Scientist: The target is a toxin from Lachnospiraceae, possibly just one domain of it: MDIKLSKAEVSRFLAEMNRILEDENFNIDTNFRLIKSTKEEIEYSTPFTLIDLDFDIFDVVNELKSLEVNHYSEAKLDEDDPNPPILLVFSKIIGGKEIYIKIKCRDINNIGQVICVSFHYAKWNMQYPYK

The starting binder is a nanobody, numbered sequentially along its chain: QVQLVESGGGLVQAGGSLRLSCAASGSIDDIVLYGWYRQAPGKERELVAAIRVEDGSTYYADSVKGRFTISRDNAKNTVYLQMNSLKPEDTAVYYCAAYSLIPNGVYWGQGTQVTVSS

How does it sit?

Colleague: Its CDR3 lies across the target's helix at E9 to E16, the strand around C105 and the loop around P84. CDR2 meets the target's N-terminal stretch, and framework residues reach the P84 loop. All structures and binding effects here are computed, and none has been checked by experiment.

Scientist: What does Y99F do? That CDR3 tyrosine rests on the target's L77, P84 and I86.

Colleague: It outperforms the start in silico and becomes the running best. F99 stays against L77 and I86. Those side chains are nonpolar, so they probably suit a ring without the hydroxyl.

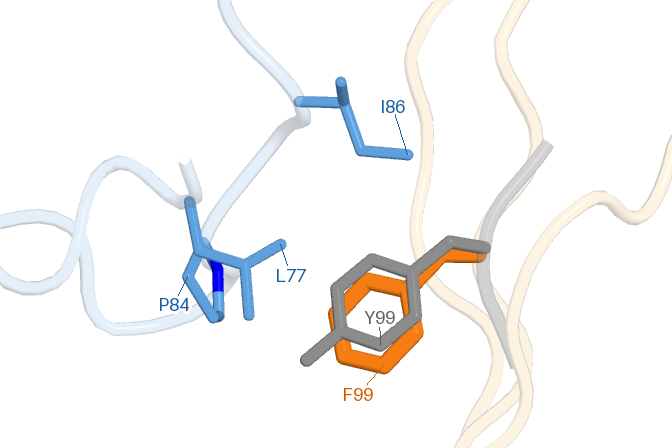
Y99F beside target L77, P84 and I86, with the old side chain gray, the new one orange and target residues blue. In every panel, a dashed line is a polar contact in that particular model; a bond that most other predictions lack is treated as absent in the text.

Scientist: And N104F? In CDR3, N104 hydrogen-bonds to the backbone of target I86 and C105, touches K104, and pairs its own backbone with C105.

Colleague: That candidate underperforms badly in silico. F104 lies against target F13, E16, M17 and I20, and its backbone pairs with D107 instead. The ring seems too big for the original site, displacing the loop.

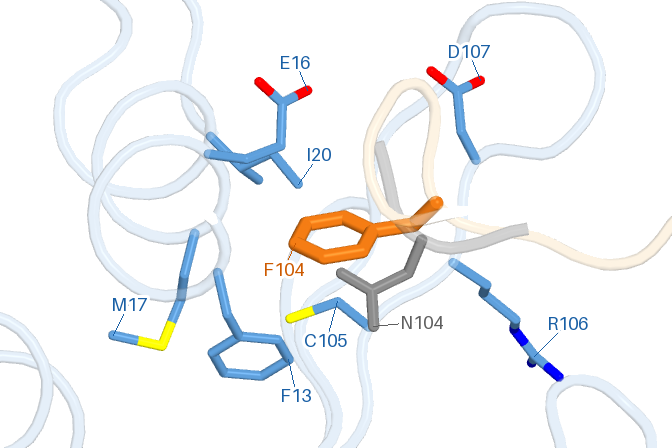
N104F with target F13, E16, M17, I20, C105, R106 and D107, the old binder laid onto the new pose.

Scientist: Suppose D29S, R52L, N104A and G105N come together. D29 and G105 have no steady contacts, while R52 in CDR2 bonds to the target's K4 backbone and forms a salt bridge with E9.

Colleague: In silico it is about level, so the running best stands. L52 trades those polar bonds for contact with target I3, and S29 and N105 find no steady partner. A104 keeps the backbone pairing with C105, suggesting that a small residue fits, though the other edits could mask a cost.

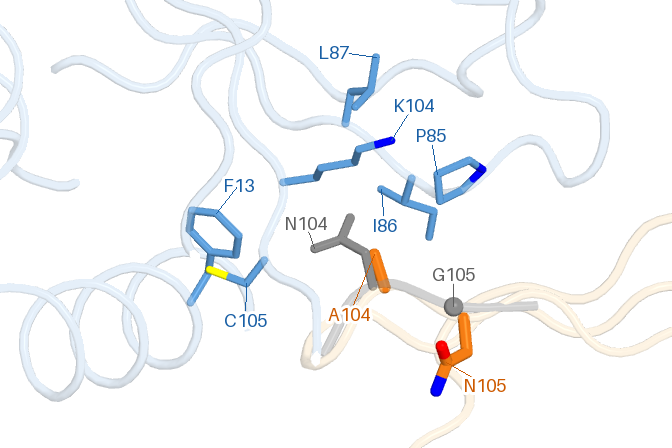
N104A and G105N with target F13, P85, I86, L87, K104 and C105.

Scientist: What about V106P, where the CDR3 valine touches target N83?

Colleague: It makes little difference in silico and isn't kept. Proline touches N83 too, apparently doing the same job.

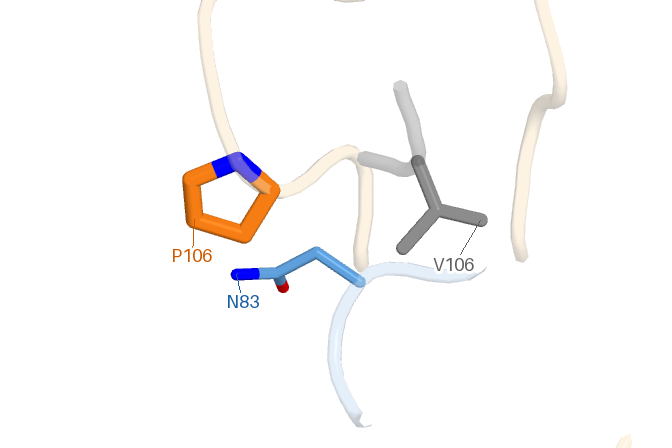
V106P near target N83, the old binder laid onto the new pose.

Scientist: Take V32K, Y59L, P103W and N104Y together. V32 in CDR1 touches target E9, Y59 in CDR2 covers M1, P103 meets R106 and D107, and N104 holds the C105 strand.

Colleague: The set underperforms by a wide margin in silico. No reliable pose emerges, so there are no contacts to interpret. Another ring at 104 is a suspect, but any of the four could contribute.

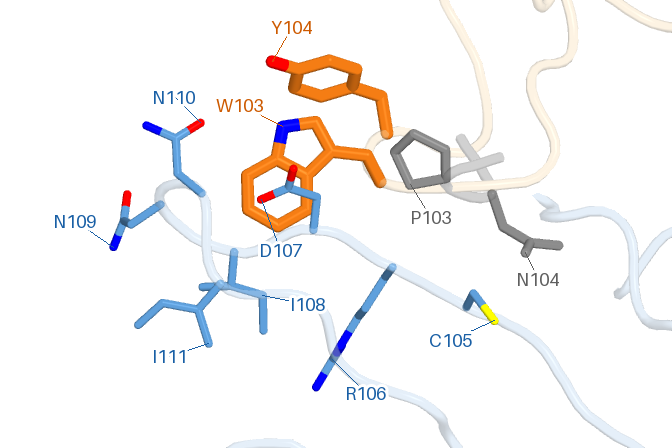
N104Y and P103W with target C105 through I111, the variant laid onto the earlier design's pose.

Scientist: How does L101T fare? That CDR3 leucine sits among target L5, E9 and F13.

Colleague: It sharply underperforms the running best in silico. Threonine retains only L5, and the binder's N104 loses its backbone pairing with target C105. A shorter, more polar side chain probably leaves this largely hydrophobic patch underfilled.

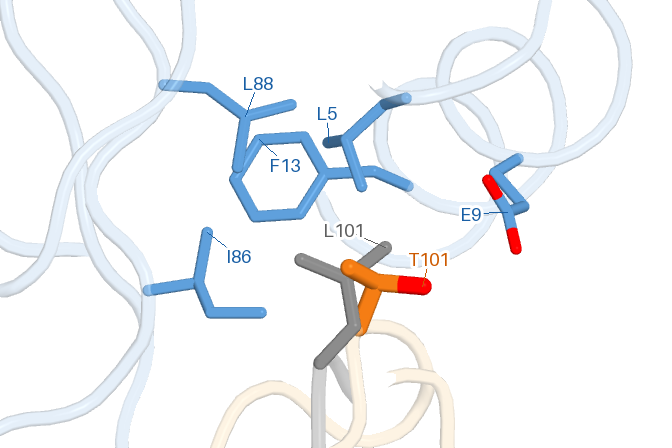
L101T with target L5, E9, F13, I86 and L88.

Scientist: And N104L, replacing the asparagine that bonds to the backbone of target I86 and C105?

Colleague: Leucine underperforms severely in silico, and its pose is uncertain. It is near asparagine's size but branched and unable to make side-chain hydrogen bonds. Given the alanine result, I infer that the site dislikes nonpolar bulk, beyond any cost of losing those bonds.

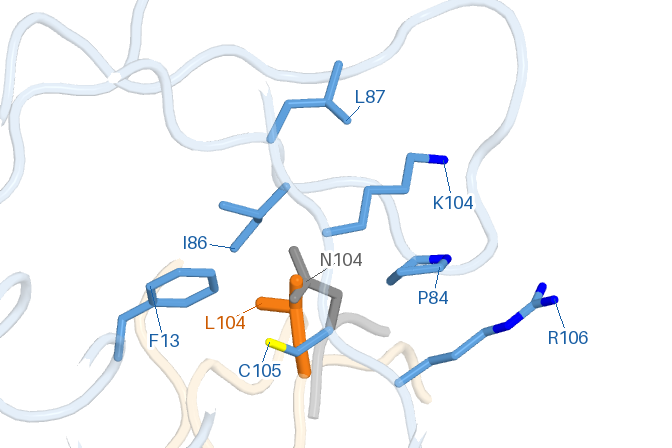
N104L with target F13, P84, I86, L87, K104, C105 and R106.

Scientist: What happens with E54R? This CDR2 glutamate hydrogen-bonds to target S6 and lies near E9.

Colleague: It outperforms by a large margin in silico, giving a new running best with F99 and R54. Arginine bonds to the target's K4 backbone and lies against S6. Removing a negative charge beside E9 probably helps too, and the gain comes despite N104 losing its backbone pairing with target C105.

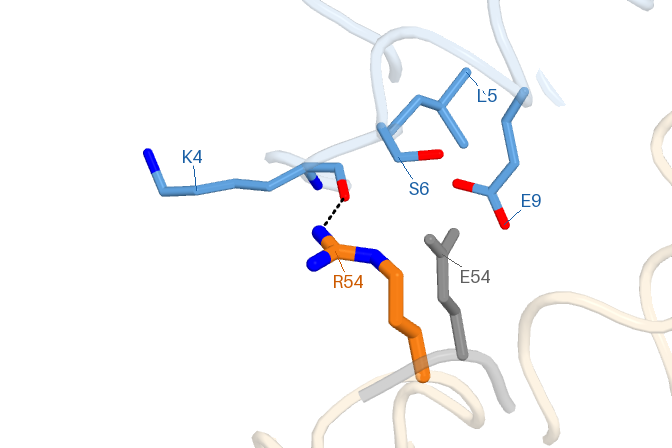
E54R with target K4, L5, S6 and E9.

Scientist: Now F99M, where the ring contacts target L77, P84 and I86?

Colleague: In silico, this underperforms heavily. Methionine reaches L77 and P85 but leaves P84 and I86, while the binder's L101 and N104 lose target F13. A flat ring may brace CDR3 in a way a flexible chain cannot.

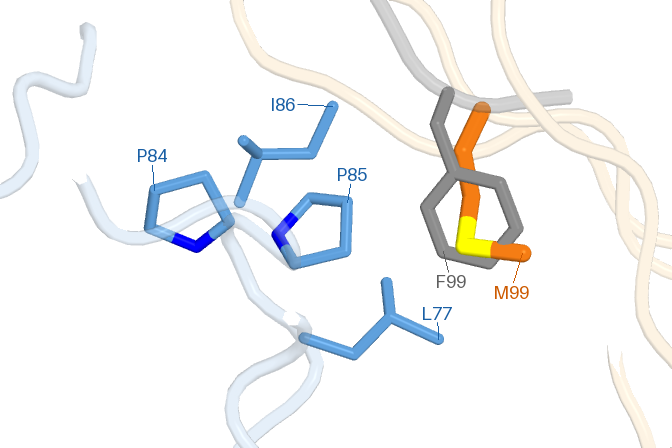
F99M with target L77, P84, P85 and I86.

Scientist: Consider V32Y, R54D, Y59F and N104M. V32 grazes target E9 and I86, R54 holds K4 and S6, Y59 covers M1, and N104 contacts F13, I86 and C105.

Colleague: Together they underperform greatly in silico, without a dependable pose. An acid returns near target E9 and position 104 gains nonpolar bulk. Both are plausible liabilities, but their effects can't be separated.

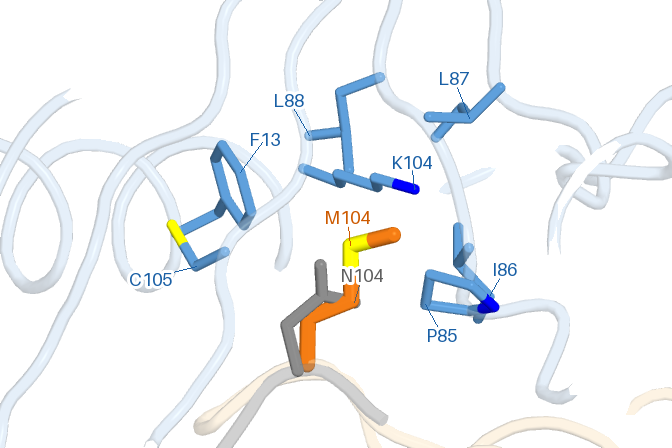
N104M with target F13, P85, I86, L87, L88, K104 and C105, the variant laid onto the earlier design's pose.

Scientist: What does V106P do with R54 present? The valine now touches both target N83 and P84.

Colleague: This time it underperforms in silico. Proline keeps only N83, and the binder's N104 loses target F13. Valine has an extra contact to lose here, which may explain the different outcome.

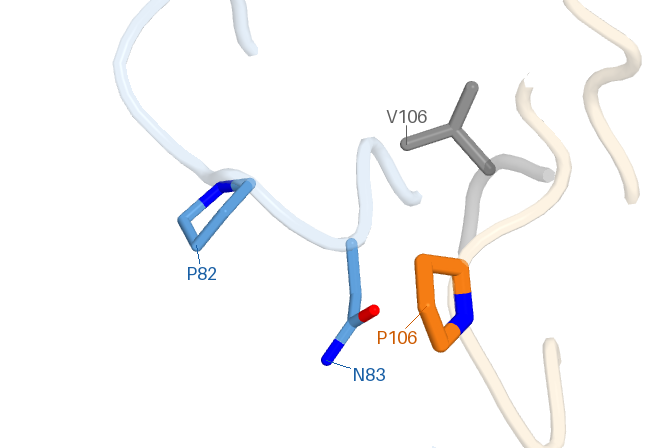
V106P near target P82 and N83, the old binder laid onto the new pose.

Scientist: How about D30R, F99H, G105E and V106P together? D30 in CDR1 has no steady partner, F99 sits on target L77, P84 and I86, G105 skims P85, and V106 meets N83 and P84.

Colleague: This candidate outperforms in silico, and all four edits enter the running best. R30 forms a salt bridge with target E16, despite lying against the like-charged R12, and E105 forms one with R106. H99 keeps the ring contacts and adds a hydrogen bond to the P84 backbone, while P106 touches N83 and P84. The new polar pairings may explain the gain, but this comparison can't credit any one edit.

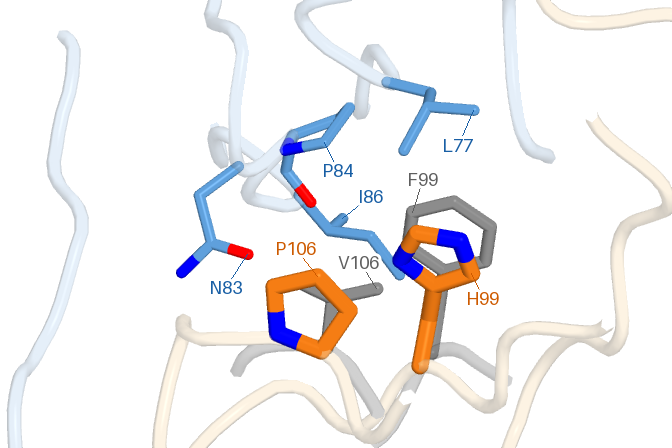
F99H and V106P with target L77, N83, P84 and I86.

Scientist: Then R30S, Y59F, L101F and P103V? R30 contacts target R12 and E16, Y59 covers M1, L101 sits among L5, E9, F13 and I86, and P103 touches D107.

Colleague: The combination underperforms drastically in silico. S30 loses the salt bridge, V103 only brushes C105, and F59 stays on M1. F101 gains R12 but leaves I86, and the binder's R52 loses its bonds to target K4 and E9. The larger ring may disturb its neighbours, though it isn't the only possible cause.

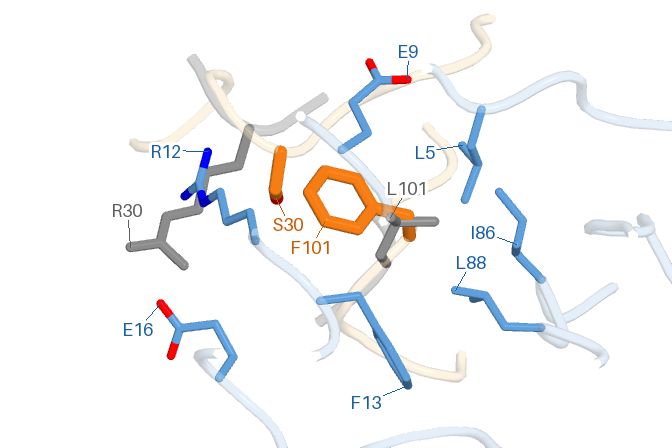
L101F and R30S with target L5, E9, R12, F13, E16, I86 and L88.

Scientist: What of R54T, Y59I, P103H and N104S? R54 now has a salt bridge to target E9 besides its K4 and S6 contacts. Y59 and P103 still touch M1 and D107, and N104 meets P85, K104 and C105, again pairing backbones with C105.

Colleague: They underperform the running best in silico. T54 merely grazes E9, and H103 makes only faint contact with C105 and D107. I59 keeps M1, and S104 keeps the backbone pairing. Losing the arginine's bonds is a likely cost, although it isn't isolated.

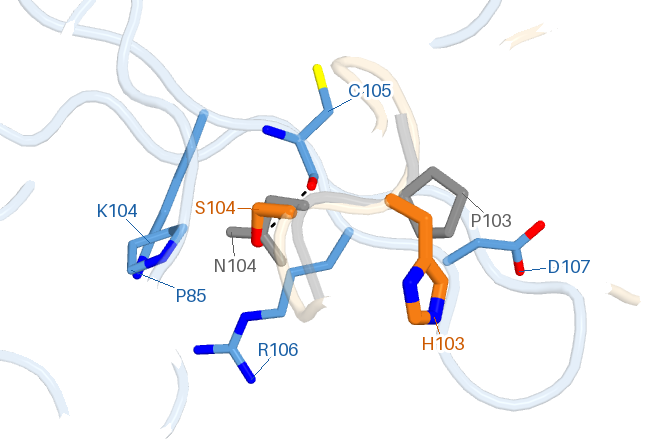
N104S and P103H with target P85, K104, C105, R106 and D107.

Scientist: And E105G alone, at the glutamate paired with target R106?

Colleague: Going back to glycine underperforms in silico. It scarcely reaches target I108, the salt bridge disappears, and the binder's N104 loses target P85 and K104. So E105 does contribute in this design, probably through its charge and perhaps by steadying the loop.

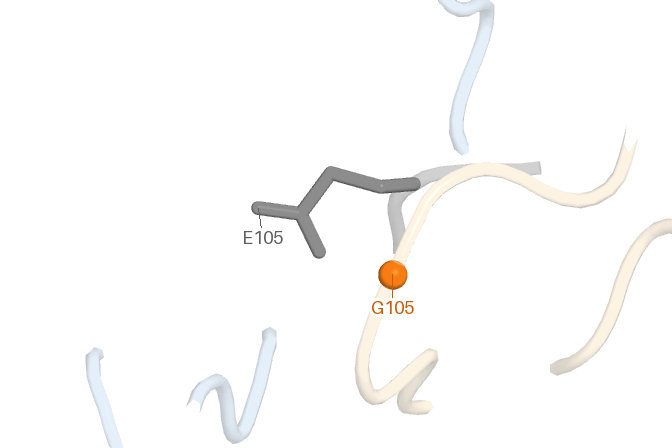
E105G, the old binder laid onto the new pose, with no target residue close enough to draw.

Scientist: What about L101I, at the leucine touching target L5, E9, F13 and I86?

Colleague: Isoleucine underperforms in silico. It keeps the first three contacts but misses I86, and the binder's R30 and R54 lose their salt bridges. The two residues are isomers, so shape probably matters as well as hydrophobicity.

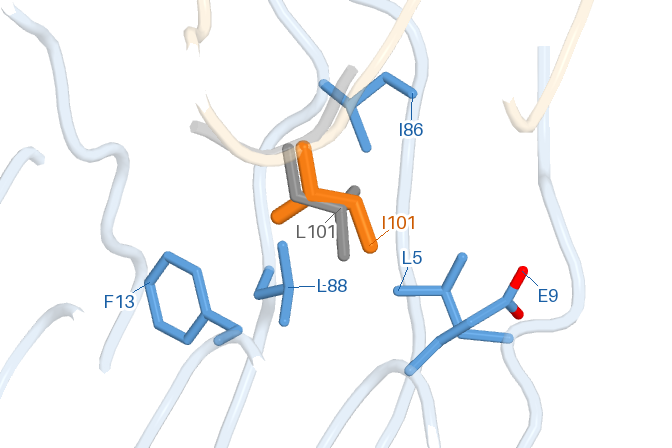
L101I with target L5, E9, F13, I86 and L88.

Scientist: And Y59F by itself, where tyrosine covers target M1?

Colleague: The two perform about equally in silico, so tyrosine stays. Phenylalanine covers M1 too, suggesting that the hydroxyl adds little.

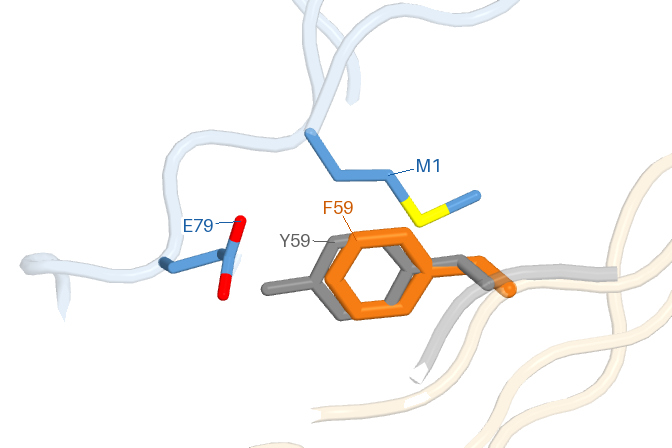
Y59F with target M1 and E79.

Scientist: Which design comes out best overall?

Colleague: The one carrying D30R, E54R, Y99H, G105E and V106P. It far outperforms the start in silico, with a confidently predicted interface: QVQLVESGGGLVQAGGSLRLSCAASGSIDRIVLYGWYRQAPGKERELVAAIRVRDGSTYYADSVKGRFTISRDNAKNTVYLQMNSLKPEDTAVYYCAAHSLIPNEPYWGQGTQVTVSS

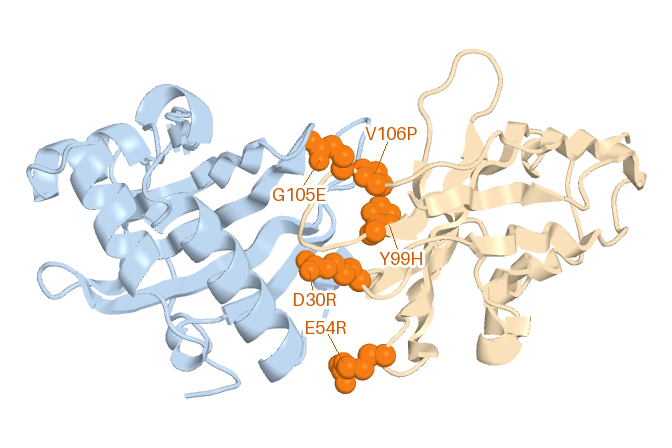
The final complex, target pale blue and binder pale orange, with side chains that differ from the start as orange spheres.

Scientist: So what does this target want from a binder?

Colleague: The predictions favor a closely fitted CDR3. That means a ring at 99 against target L77, P84 and I86, leucine at 101 against L5 and F13, and a compact residue at 104 beside C105, with asparagine the best supported. Around it they favor complementary charges: arginine at 54 near target E9, glutamate at 105 facing R106 and, less certainly, arginine at 30 facing E16. Target M1 accepts either tyrosine or phenylalanine at 59, while the value of proline at 106 depends on the rest of the design. The predictions argue against an acid at 54, methionine at 99, shortening or reshaping the leucine at 101, and bulky hydrophobic side chains at 104.